# Nanobody substitutions against a mycobacterial glutaredoxin family protein

The target is a glutaredoxin family protein from Mycobacteriaceae.

Target sequence: MSVTATVYSKPGCPGCKWTKDLLTAHDVPVTEYDVTADPAAYDRLGAIFHDLRRGAPMSAPVTVLMSEQGVETIFGPVTREHLGPHLRAALAANAA

Starting nanobody, numbered sequentially along the chain: EVQLVESGGGLVQAGGSLRLSCVASGITLSGRYMAWYRQPPGNERDWVATIWGGSTYYADSVKGRFTVSRDNAKNTLYLQMNSLEPEDTATYYCWDFLTDIWGQGTLVTVSS

Predicted complex (target, then binder):
């Protein structure tokens, strides 16, 4: 599968659990960074908000999806609508 | 134990100024992503301002009138509120993203 995900998370975050469960159910490899335990990941999450969501407060989860379709940064829980296009692009690329 | 304690609220006439403080214990504020929120009577909590490192961000409704800052030596977050309007009447909260801890709030009432 050519879809991969990086998830920035916090403990006790239901949206973070939902996101990881959805990605795992679709066999998407997940790299998870707990921003409460990893200062570098905390700083990277801040930079994502600085670059992409100026004027919005920082939140979790944030997921970076990478696939043949490209890179998509998702703020809040990942849904099937977010994931579907990436999965379809990966299937099309493998068939080619 | 992480605690955030807001103070400095009160009654002020329109056009006036107030400085709110949020004293933190159990965490060091330096460099942290911190925010001020406010809850007007009978309404939902609204984002007001954010500070992260050297960067500050403001909701459009307060931009140019409010300034967020921090004093690392005192482990305190500030909200300087100028040119206050009756619409600024609310309970003001500070918030730490990393711990998801809120203060207890401080009431600001702006009279015309």
């Amino acid at each position: 599968m050519s879809v991969t995900a990086t998830v920035y998370s916090k403990p006790g975050c239901p949206g973070c659990k939902w996101t990881k469960d959805l990605l795992t159910a679709h066999d998407v490899p997940v790299t998870e960074y707990d921003v409460t335990a990893d200062p570098a990941a905390y700083d990277r999450l801040g930079a994502i908000f600085h670059d992409l969501r100026r004027g919005a407060p920082m939140s979790a989860p944030v997921t970076v999806l990478m696939s043949e379709q490209g890179v998509e940064t998702i703020f809040g829980p990942v849904t099937r609508e977010h994931l579907g296009p990436h999965l379809r692009a990966a299937l099309a690329a493998n068939a080619a | 134990e992480v605690q955030l304690v807001e103070s400095g609220g009160g009654l002020v006439q329109a056009g006036g100024s107030l400085r709110l403080s949020c004293v933190a214990s159990g965490i060091t504020l330096s460099g942290r992503y911190m925010a001020w929120y406010r809850q007007p009577p009978g309404n939902e909590r609204d984002w007001v301002a954010t500070i992260w490192g050297g960067s500050t961000y403001y909701a459009d409704s307060v931009k140019g009138r409010f300034t967020v800052s921090r004093d690392n030596a005192k482990n305190t977050l500030y909200l300087q509120m100028n040119s206050l309007e009756p619409e600024d009447t609310a309970t003001y909260y500070c918030w730490d993203f990393l711990t998801d801890i809120w203060g207890q709030g401080t009431l600001v009432t702006v009279s015309s």

None of these binders has been made or assayed, so all structures and binding effects are predictions.

## Round 1: L29->F and W52->H

The starting nanobody is our first template. Its L29, in CDR1, has no stable target contact, while W52, in CDR2, lies against the target's helical D43, G46, A47 and H50. With both replaced, predicted affinity falls. The variant cannot be placed reliably; losing W52's contacts is the likelier cause, but the pair cannot settle that.

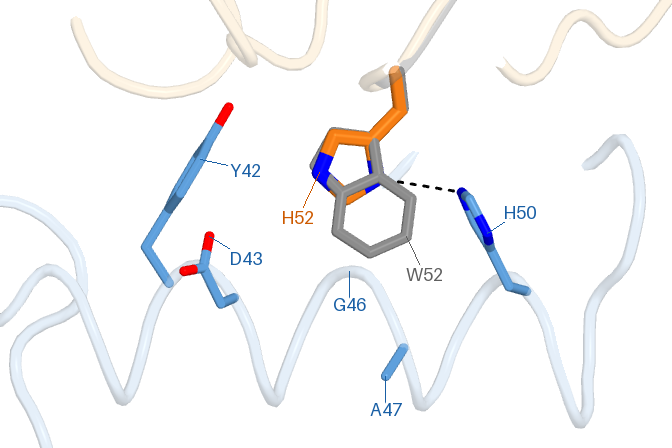
W52->H near target D43, G46, A47 and H50, with the old side chain gray, the new one orange and target residues blue. Dashes in these pictures mark polar contacts in a single prediction; only those that persist from model to model count as bonds in the text.

## Round 2: W52->Q

Only the tryptophan against the target helix changes, becoming glutamine. This is predicted to impair binding. No dependable binding mode emerges, perhaps because a flexible amide cannot cover the shallow surface at target G46 and A47 as an indole does.

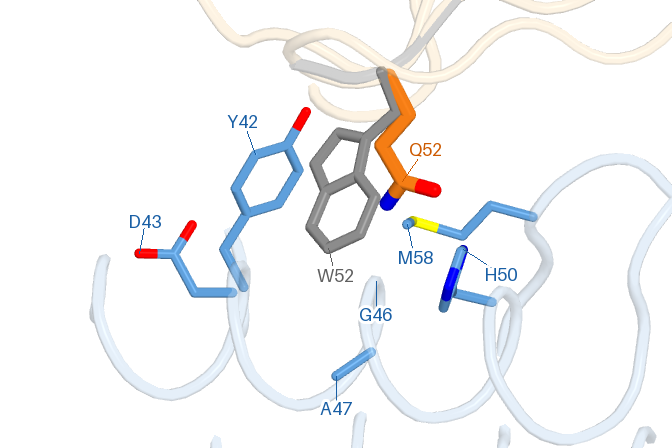
W52->Q, overlaid on the template's pose, near target D43, G46, A47 and H50.

## Round 3: G53->K

Binder G53, in CDR2, makes no lasting contact with the target. With lysine there, predicted affinity rises sharply, and this variant becomes the template. K53 forms a salt bridge with target D43, probably anchoring the loop beside W52.

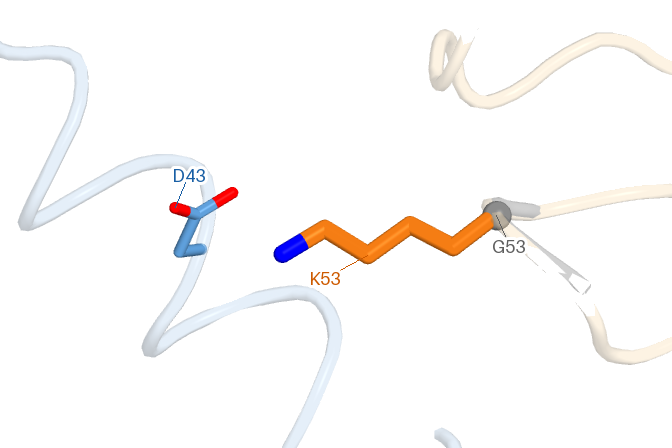
G53->K beside target D43.

## Round 4: F97->Y

In CDR3, F97 nestles among target K10, V35, Y42, L45, M58 and S59, and its backbone hydrogen-bonds to K10. Adding a hydroxyl is expected to hurt. Y97 keeps all these partners, with small shifts elsewhere, so the contacts offer no clear explanation; burying a polar group may be the cost.

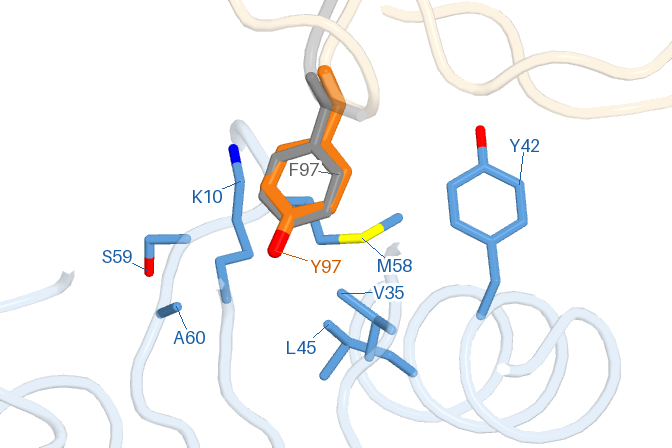
F97->Y among target K10, Y42, L45 and M58.

## Round 5: W52->H

Histidine alone now replaces W52, which rests on target D43 and G46 in this template. Predicted affinity is much lower. The binder's placement becomes uncertain, suggesting that the smaller, more polar ring covers too little of the helix.

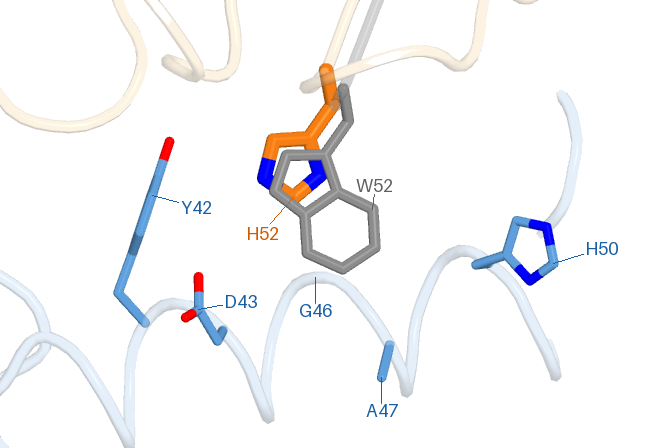
W52->H near target D43, G46 and H50.

## Round 6: W52->M

Methionine takes the same spot over target D43 and G46. The variant is far inferior by the score. It too lacks a convincing docked arrangement, so this position seems to need a broad, rigid ring as well as hydrophobicity.

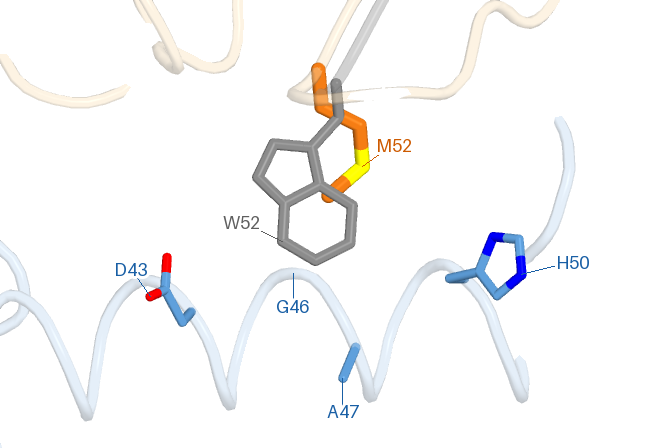
W52->M with target D43, G46, A47 and H50.

## Round 7: S55->Y and Y57->R

In CDR2, S55 only grazes target H50, whereas Y57 hydrogen-bonds to it and leans on target R54. Predicted affinity falls steeply when both are substituted. The complex is poorly defined. An arginine near target R54 could be repelled, though neither substitution is examined alone.

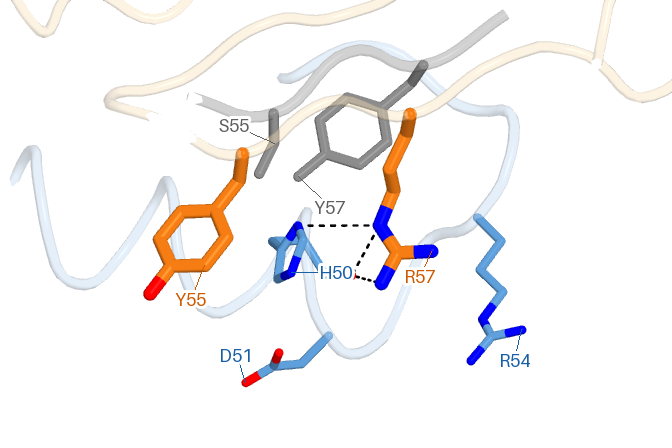
Y57->R and S55->Y near target H50, D51 and R54.

## Round 8: L98->Y

L98, in CDR3, sits against target V35, T36 and Y42. Tyrosine here is predicted to impair binding severely. There is no trustworthy structure to inspect, but the longer, polar-tipped ring may not fit where leucine does.

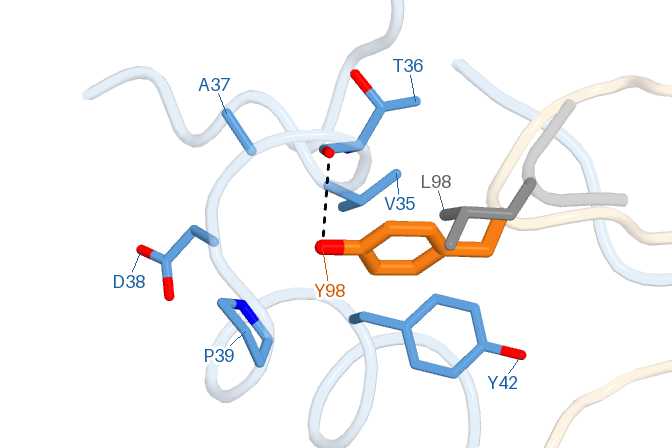
L98->Y near target V35, T36, P39 and Y42.

## Round 9: R32->Y and F97->E

R32, in CDR1, brushes target Y42, and F97 occupies the patch around target Y42, L45 and M58. The double substitution is inferior by the score. Y32 now rests against target Y42 and binder Y33 rearranges its contacts, but E97 retains only the backbone bond to target K10. Losing the phenyl ring's packing probably outweighs any gain.

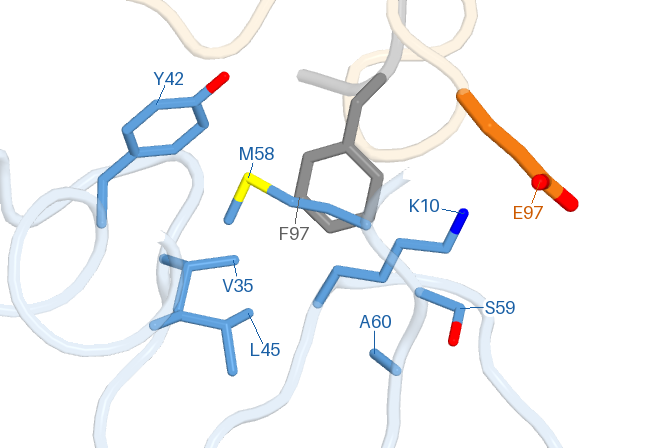
F97->E among target K10, Y42, L45 and M58.

## Round 10: F97->L

Leucine replaces the ring lodged between target Y42, L45 and M58. Predicted affinity is far lower. The binder finds no well-defined position, plausibly because a shorter, branched side chain underfills the site.

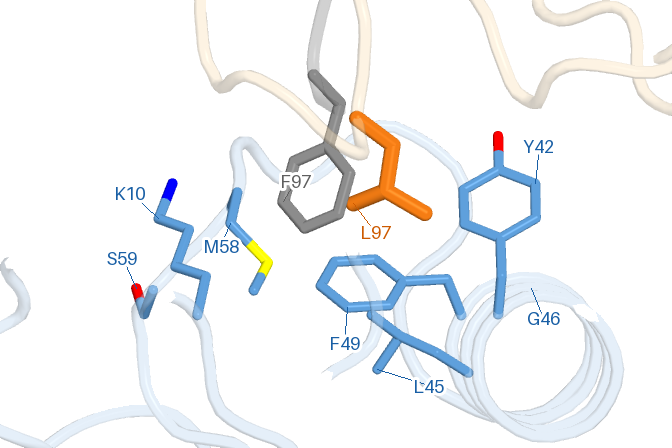
F97->L near target Y42, L45, F49 and M58.

## Round 11: Y33->I

Y33, in CDR1, touches target Y42, P57 and M58. It hydrogen-bonds to the backbone of M58 and, through its own backbone, to Y42. Isoleucine is predicted to improve binding greatly and joins K53 in the template.

I33 keeps the bond to Y42 and the packing with Y42 and M58, but gives up P57 and the M58 bond. Binder T50 and Y57 now reach target F49, and W52 reaches target H50. The smaller side chain may let CDR2 settle closer.

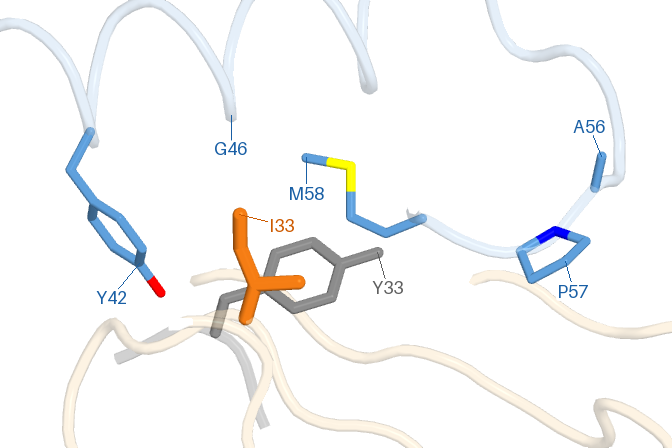
Y33->I beside target Y42, P57 and M58.

## Round 12: S55->W

In this template, binder S55 hydrogen-bonds to target H50. Tryptophan leaves predicted affinity essentially unchanged and is not carried forward. Its ring lies against H50, apparently an even trade for the hydrogen bond.

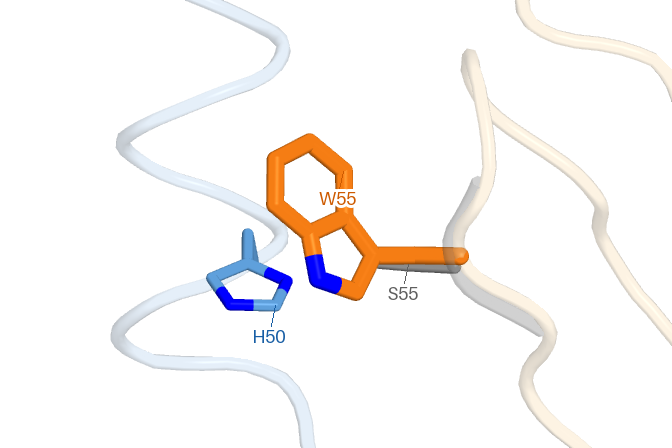
S55->W beside target H50.

## Round 13: F97->M

Binder F97 now contacts target K10, Y42, L45, M58, S59 and A60. Methionine in its place is expected to hurt considerably. M97 keeps the backbone bond but loses M58 and A60, while binder T50 and Y57 lose target F49. A flexible chain seems unable to fill the space as the flat ring does.

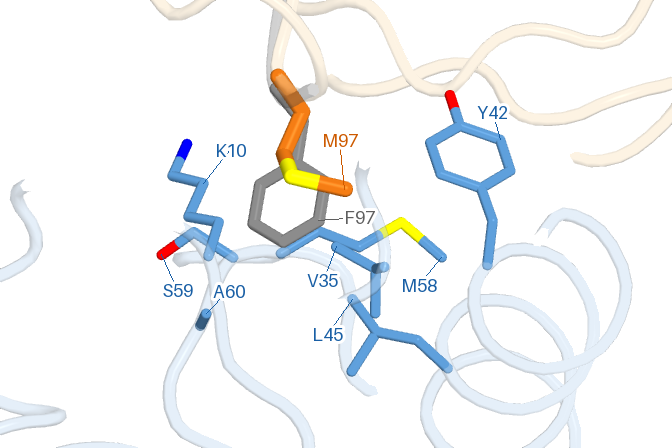
F97->M among target Y42, L45, M58 and A60.

## Round 14: S55->W and W95->F

Tryptophan again replaces the serine bonded to target H50, and phenylalanine replaces W95, a CDR3 residue in marginal contact with target M58. Predicted affinity is higher, and both substitutions enter the template.

W55 lies against H50, while F95 has no persistent target contact. Binder T50, W52 and Y57 gain target M58; T50 and Y57 leave target F49, and W52 leaves H50. Since S55->W alone is neutral, W95->F appears to make the difference, by itself or together with W55, possibly by freeing room around M58.

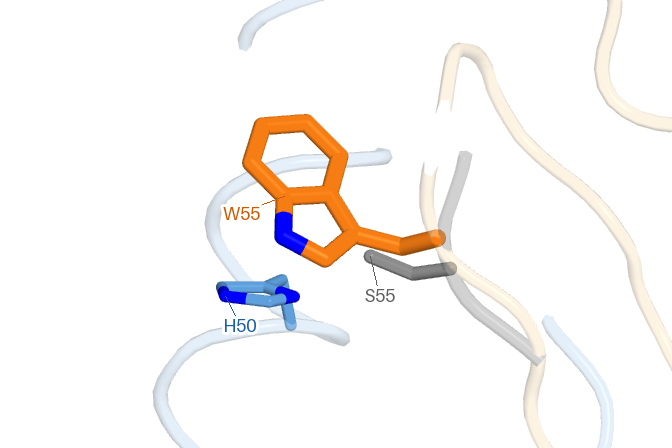
S55->W, from the paired substitution, beside target H50.

## Round 15: T50->I and F97->I

T50, in CDR2, touches target M58, as does F97 within its wider patch. With isoleucine at both positions, predicted affinity falls a long way. No reliable complex results. The earlier substitutions at 97 point to the missing ring, although I50 may contribute.

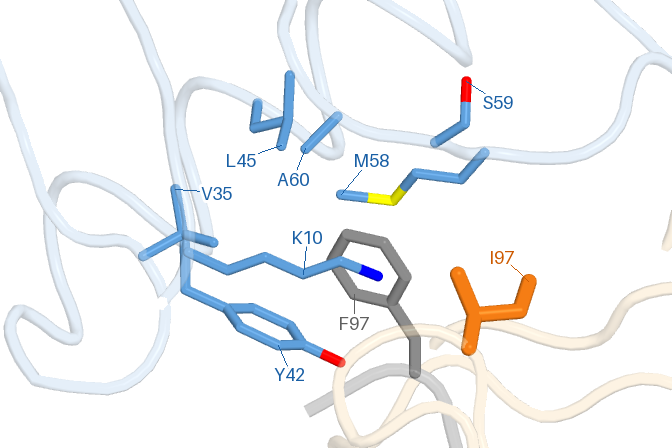
F97->I among target K10, Y42, L45 and M58.

## Round 16: Y57->F

Binder Y57 contacts target H50, R54 and M58 and hydrogen-bonds to H50. Removing its hydroxyl is predicted to impair binding. F57 keeps the packing but loses the bond, which seems to matter even though W55 picks up one to H50. Binder W52 also loses target M58, and F97 loses target Y42.

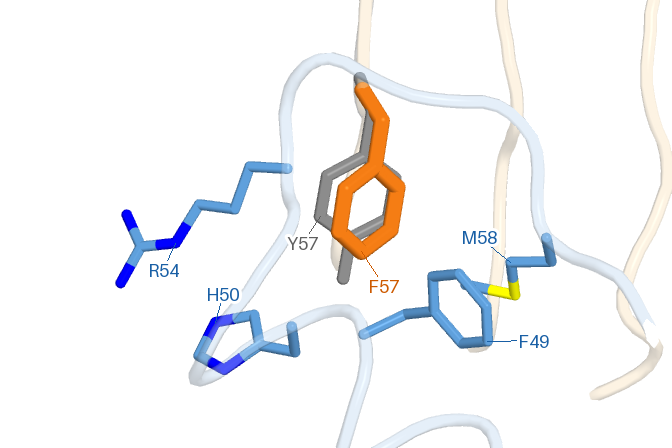
Y57->F near target H50, R54 and M58.

## Round 17: T50->P

Proline replaces the threonine that rests on target M58. The result is markedly inferior by the score. P50 touches target G55 and M58, and I33 and W52 gain helix contacts, but W52 and Y57 lose M58 and F97 loses target Y42. Proline may distort the strand supporting CDR2.

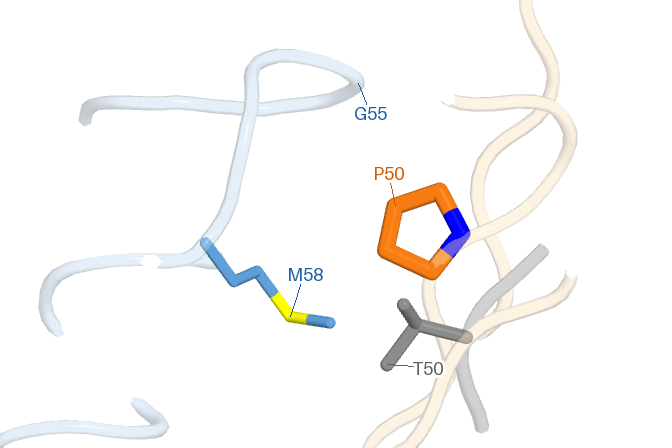
T50->P beside target G55 and M58.

## The design with Y33->I, G53->K, S55->W and W95->F

The round 14 template is the best overall, with a confidently modelled interface and much higher predicted affinity than the start.

Final sequence: EVQLVESGGGLVQAGGSLRLSCVASGITLSGRIMAWYRQPPGNERDWVATIWKGWTYYADSVKGRFTVSRDNAKNTLYLQMNSLEPEDTATYYCFDFLTDIWGQGTLVTVSS

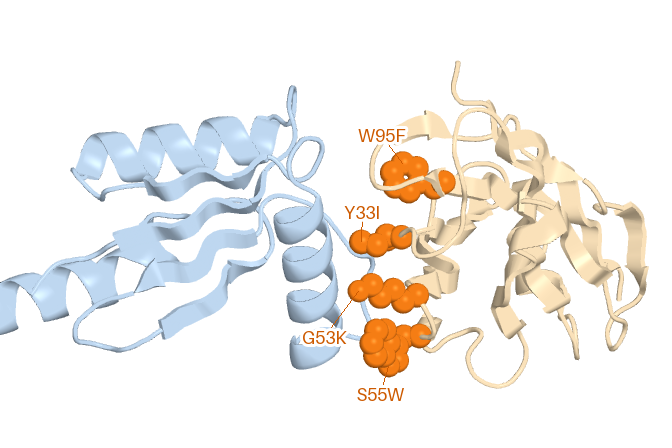
The final complex, with the target pale blue, the binder pale orange and side chains that differ from the start as orange spheres.

The predictions favor a binder that covers the target's helix from Y42 to H50 and gathers around its loop residue M58. On the binder, that means a broad tryptophan at 52, lysine at 53 to pair with target D43, and tyrosine at 57 to hydrogen-bond to target H50. Compact isoleucine is preferred to tyrosine at 33, and F95 is favored in combination with W55.

CDR3 does best with phenylalanine at 97 in the largely hydrophobic patch and leucine at 98 against target T36 and Y42. Binder D100 adds a salt bridge to target K10, and framework W47 covers target G55 to P57, though neither is varied here.

The predictions argue against smaller side chains at 52, polar or aliphatic replacements at 97, tyrosine at 98, proline at 50 and removal of the hydroxyl at 57.